A helical minibinder against the ribonuclease VapC

The starting design is a 65-residue minibinder made of two helices, and it has no confidently predicted position on its target, the ribonuclease VapC from an unclassified Candidatus Omnitrophota organism. All structures and outcomes described here are computed, and none has been checked by experiment.

The target sequence is: MPAKFLLDSTVLIDHLNGIAGATEWLSKLRPDEALISVITRAEVLVKASEKWEEVSALLDEYECLPIGPDEADMAAALRNRYPIKLPDAFQAALAKSQELVFVTRDTHDFKKIEDLKVQIPYRV

The starting binder sequence is: NKEREKLIRRIERLVEQFIRLLEEYVEAKGDPEKRKEIKIEIKEVQNKIIELVDQLIILAKIENQ

Each step makes one edit to the template, the best design up to that point, and compares the result with it.

The first step, Q46N in the binder's second helix, ranks worse. Asparagine keeps the amide of glutamine on a side chain one carbon shorter. Neither design settles into a reliable pose, so there are no contacts to explain the difference, and the starting design remains the template.

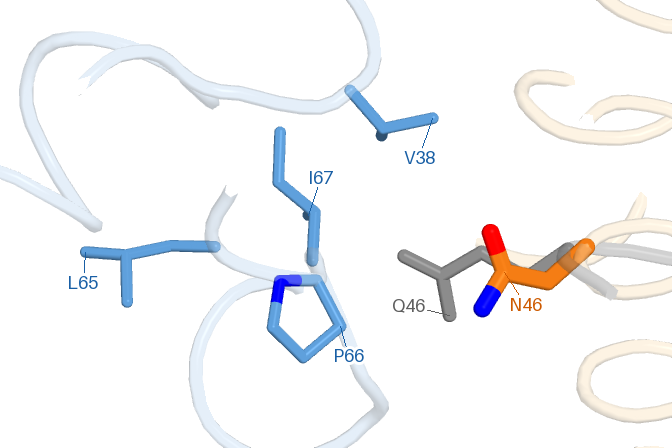
Q46N is shown with target V38, L65, P66 and I67, with the old side chain in gray, the new one in orange and the target's residues in blue. Dashes in these pictures mark polar contacts in a single prediction; the text counts only contacts that most of the models share.

V53T, also in the second helix, is predicted to improve binding greatly. The binder now has a defined pose, in which T53 forms a hydrogen bond to target R41 and rests against target A42 and L45. Threonine has nearly the shape of valine, with a hydroxyl replacing one methyl, which plausibly suits a spot where a charged group borders a nonpolar patch. This design becomes the template.

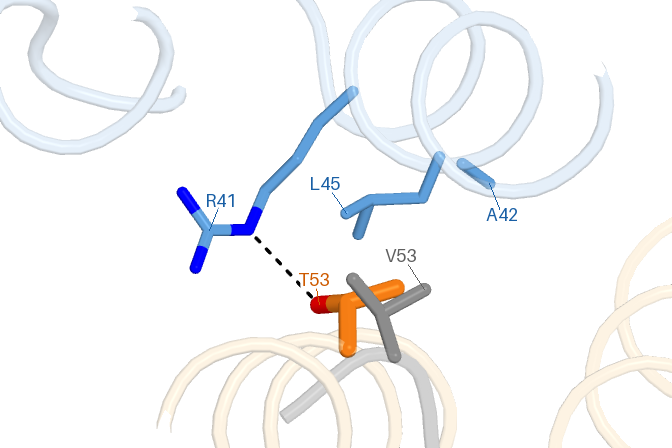
V53T is shown with target R41, A42 and L45.

I11W, in the first helix, ranks far worse. Isoleucine lies against target V46, whereas with tryptophan the binder can no longer be placed with confidence. The large, rigid indole probably needs more room than this part of the interface offers, and the edit is dropped.

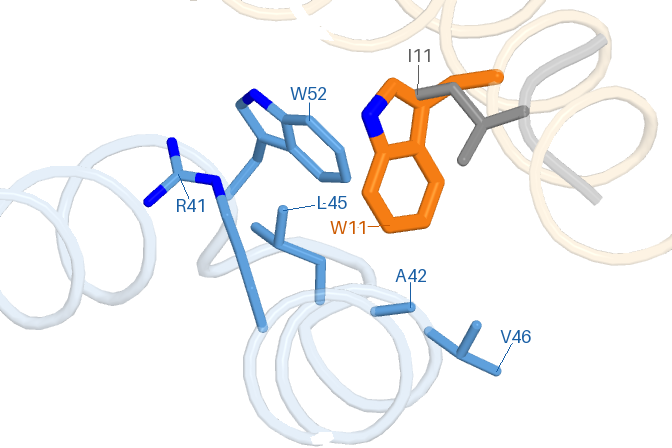
I11W is shown with target R41, A42, L45, V46 and W52.

With L22F, further along the first helix, predicted affinity is much lower. Leucine contacts target A72 and F90, and phenylalanine keeps these and reaches target L86 as well. Its neighbors shift, however. Binder F18 leaves target V38 for F90, binder Y25 moves from target P69 to D73 and A76, and binder V26 loses target A72. The ring seems to fit only by displacing the helix, so L22 stays.

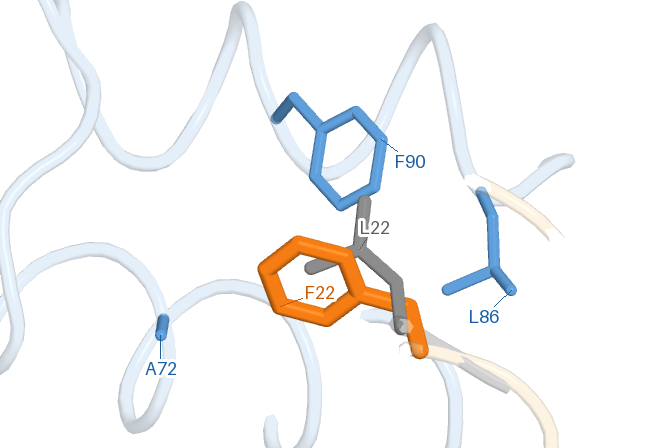
L22F is shown with target A72, L86 and F90, with the old binder laid onto the new pose.

I11L is predicted to be very helpful. Where isoleucine meets target V46, leucine lies against target A42 and L45. At the far end of the second helix, binder E63 gains a hydrogen bond to target W52 and binder N64 gains one to the backbone of target E53, while binder I57 loses target L45. Leucine is the same size as isoleucine but branches farther from the backbone, so the gain probably comes from shape. The template now carries I11L/V53T.

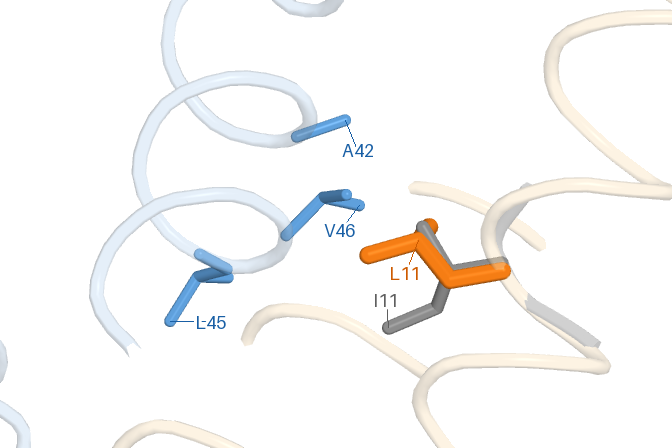
I11L is shown with target A42, L45 and V46.

Q46I ranks far worse. In the template, binder Q46 lies against target V38 and P66 and forms a hydrogen bond to the backbone of target I67, in a loop. With isoleucine, the model loses confidence in the pose altogether. A nonpolar side chain cannot make that bond, and the earlier result with asparagine hints that reach matters too, although it came from a design without a settled pose. Q46 is kept.

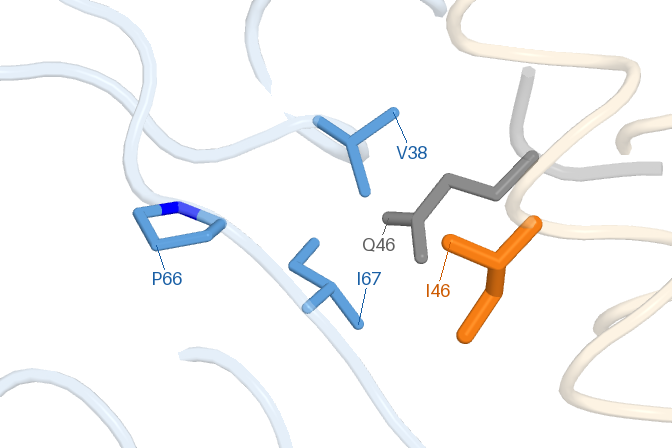
Q46I is shown with target V38, P66 and I67.

A60Y, near the end of the second helix, is predicted to be harmful. Alanine sits against target W52. Tyrosine keeps that contact, adds target L45 and V55, and forms a hydrogen bond to the backbone of L45. Elsewhere, binder T53 loses its hydrogen bond to target R41, and binder L56 and E63 lose their interactions with target W52. The ring's own gains apparently fail to repay what it disturbs, and the template is unchanged.

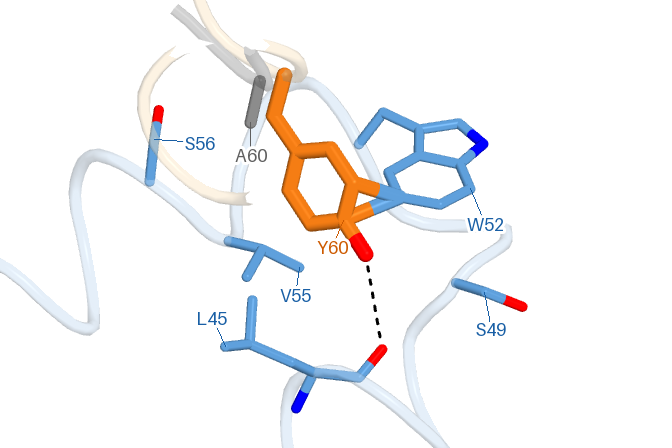
A60Y is shown with target L45, S49, W52, V55 and S56.

L56F, one helical turn away, also ranks worse. Both side chains contact target L45 and W52, so the ring finds no new partner. Around it, binder I8 and L59 gain target S49 and W52 respectively, and binder I57 trades target L59 for D60. Binder T53 loses target A42, and binder K61 loses target S56. The extra bulk may push the helix out of its preferred seat, and leucine is retained.

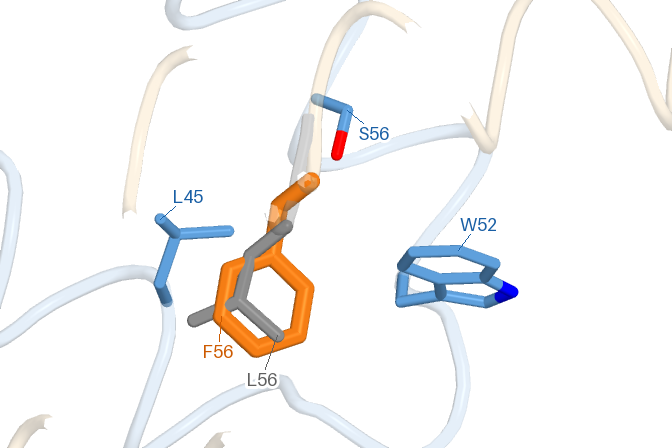
L56F is shown with target L45, W52 and S56.

Predicted affinity is lower with I49M. Isoleucine, in the middle of the second helix, sits firmly against target V38, while methionine only grazes target V38 and A42. A compact, branched side chain seems to fill this space better than a long, flexible one, so I49 stays.

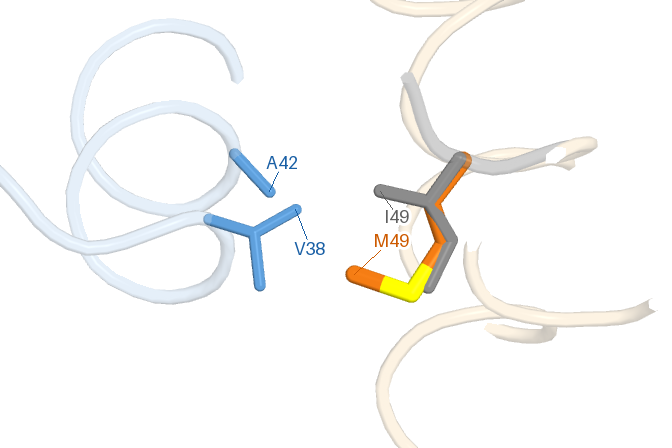
I49M is shown with target V38 and A42.

T53V, which restores the starting residue, is predicted to impair binding severely. Valine still contacts target R41, A42 and L45, but it cannot form the hydrogen bond to R41. The first helix also shifts, with binder I8, F18 and I19 losing target V46, V38 and F90 respectively, and new contacts from binder Y25, Q46 and I50 do not compensate. Threonine is now strongly favored in two different backgrounds, which points to its hydroxyl as the important feature. It remains in the template.

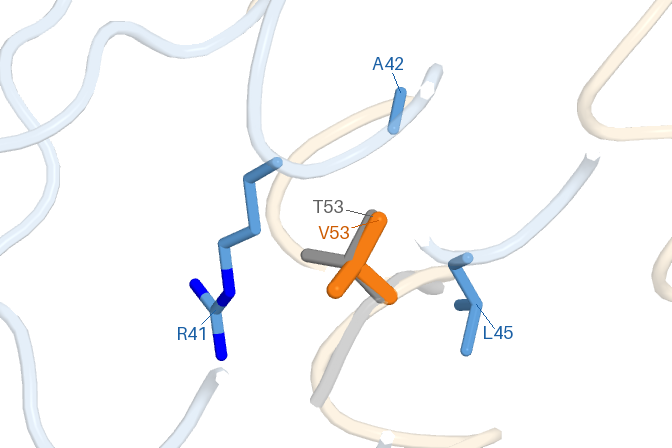
T53V is shown with target R41, A42 and L45.

I42L, in the second helix, ranks worse. Isoleucine only brushes target I67 and P69, and leucine is just as loosely in touch with target A72. The larger changes are in the first helix, where binder F18 loses target V38, L22 trades target A72 for L86, and Y25 moves from target P69 to A72 and D73. Position 42 may therefore matter through the way it supports its neighbors. The edit is not kept.

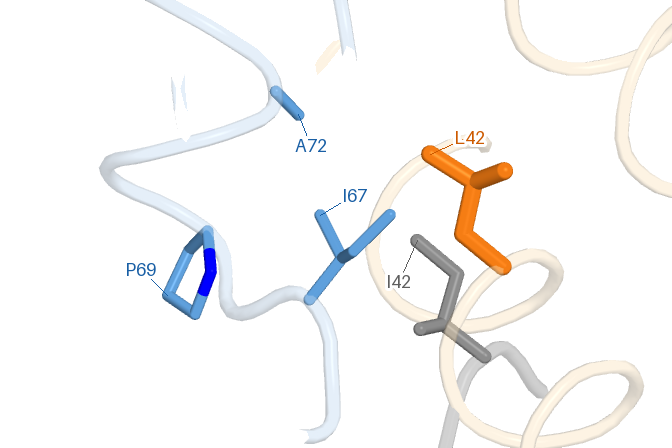
I42L is shown with target I67, P69 and A72.

A60Q is predicted to be very harmful. Glutamine keeps alanine's contact with target W52 and adds target S56, but binder E63 loses its hydrogen bond to W52, and binder Y25 replaces L22 against target A72. Both larger residues tried at position 60 cost the E63 bond, which suggests that alanine lets this end of the helix approach closely. The contacts do not show why glutamine carries so large a penalty. A60 stays.

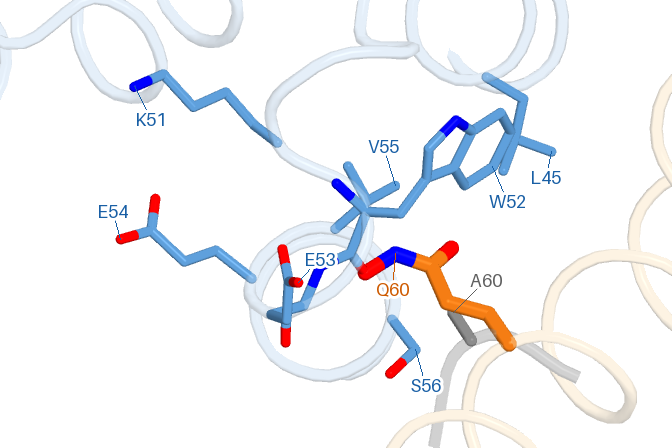
A60Q is shown with target L45, K51, W52, E53, E54, V55 and S56.

With K39A, early in the second helix, predicted affinity is lower. Lysine lies against target P69, which alanine scarcely reaches, and binder I19 also loses target F90. Although lysine is charged, its long hydrocarbon stem can cover a proline ring, and that is probably what is missed here. The template keeps K39.

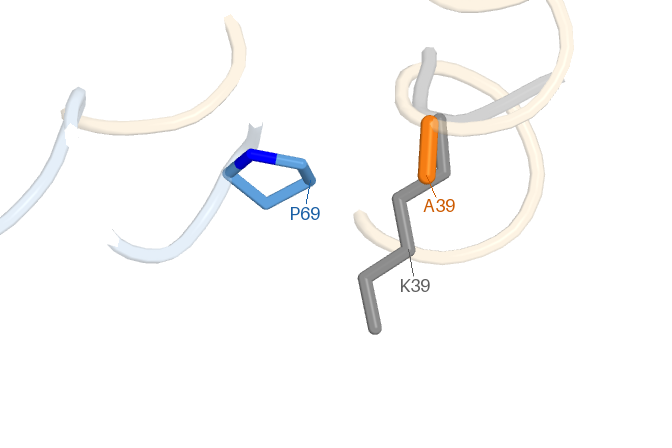
K39A is shown with target P69.

V26A, near the end of the first helix, is predicted to be helpful. Valine presses against target A72 and A76, whereas alanine makes only glancing contact with target A72, D73 and A76. In exchange, binder I19 gains target L86, binder L22 gains target I67, and binder E63 now lies against target W52. Trimming the side chain seems to let the rest of the binder settle closer. The template becomes I11L/V26A/V53T.

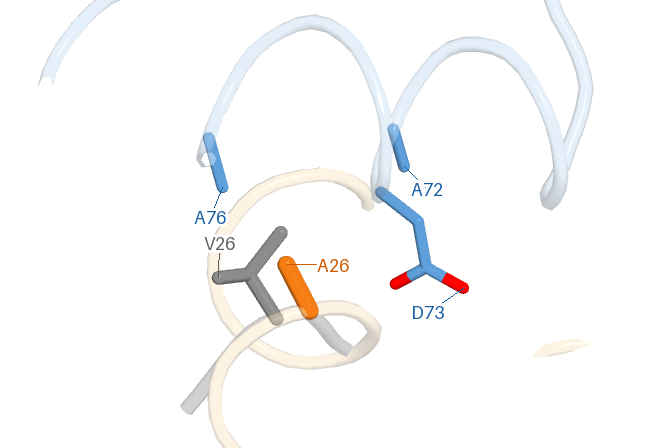
V26A is shown with target A72, D73 and A76.

N64Q, at the tip of the second helix, is predicted to be harmless but brings no gain. Asparagine and glutamine both rest against target E53, so this peripheral position appears to tolerate an amide of either length. The template keeps N64.

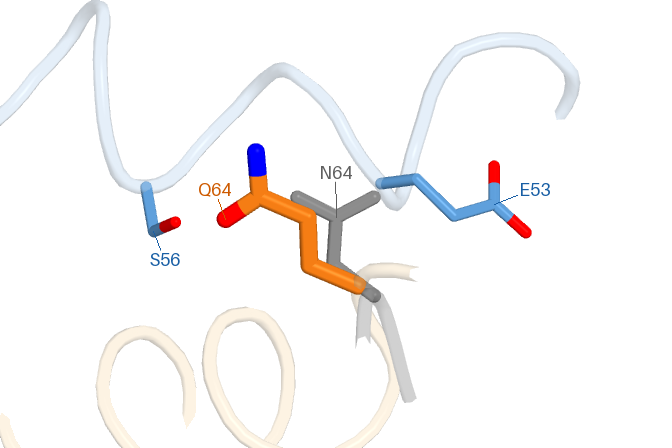
N64Q is shown with target E53 and S56.

A26S ranks about the same as the template. Serine, like alanine, only skims target A72, D73 and A76, and binder E63 no longer packs against target W52. The hydroxyl offers no evident advantage, which suggests that small size matters more than polarity at this position. A26 is retained.

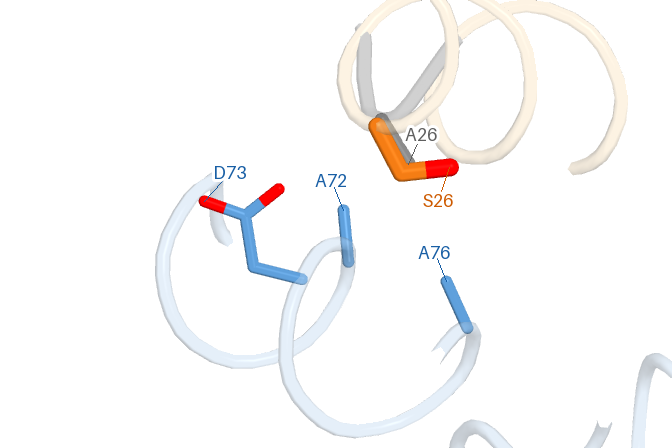
A26S is shown with target A72, D73 and A76.

The best design overall is I11L/V26A/V53T, which ranks far better than the start and has a confidently predicted interface.

Its sequence is: NKEREKLIRRLERLVEQFIRLLEEYAEAKGDPEKRKEIKIEIKEVQNKIIELTDQLIILAKIENQ

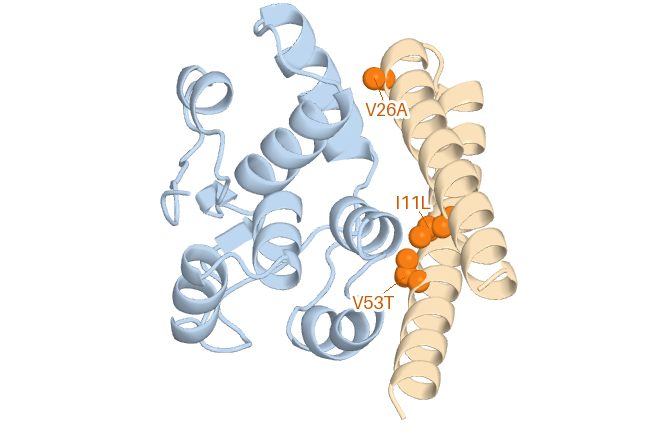
The whole final complex is shown with the target in pale blue, the binder in pale orange and the side chains that differ from the start as orange spheres.

On this target, the predictions favor a closely fitted nonpolar face held by well-placed hydrogen bonds. The clearest polar requirements are threonine at binder position 53, bonding to target R41, and glutamine at 46, reaching the backbone of target I67. Nonpolar replacements are heavily penalized at both. Binder R35, D54 and K61 form modelled salt bridges with target D73, R41 and D60 respectively, though no step tests them.

The nonpolar face is predicted to do best with medium-sized aliphatic side chains of the appropriate shape. Leucine at binder position 11 lies against target A42 and V46 in the final model, leucine at 22 against target I67, A72 and F90, and leucine at 56 against target L45 and W52. Isoleucine is preferred at 49, against target V38, and in a supporting role at 42. Binder F18 and I19, both untested, extend this face over target I39 and its surroundings. Toward the ends, the predictions favor lysine at binder position 39 over target P69, alanine or serine at 26, and alanine at 60, which leaves binder E63 able to bond to target W52.

The main thing the predictions discourage is added bulk. Aromatic replacements at binder positions 11, 22, 56 and 60 all rank worse, even where the new ring touches more of the target. An edit here is best judged by how the whole binder sits afterward, as well as by the contacts of the new side chain.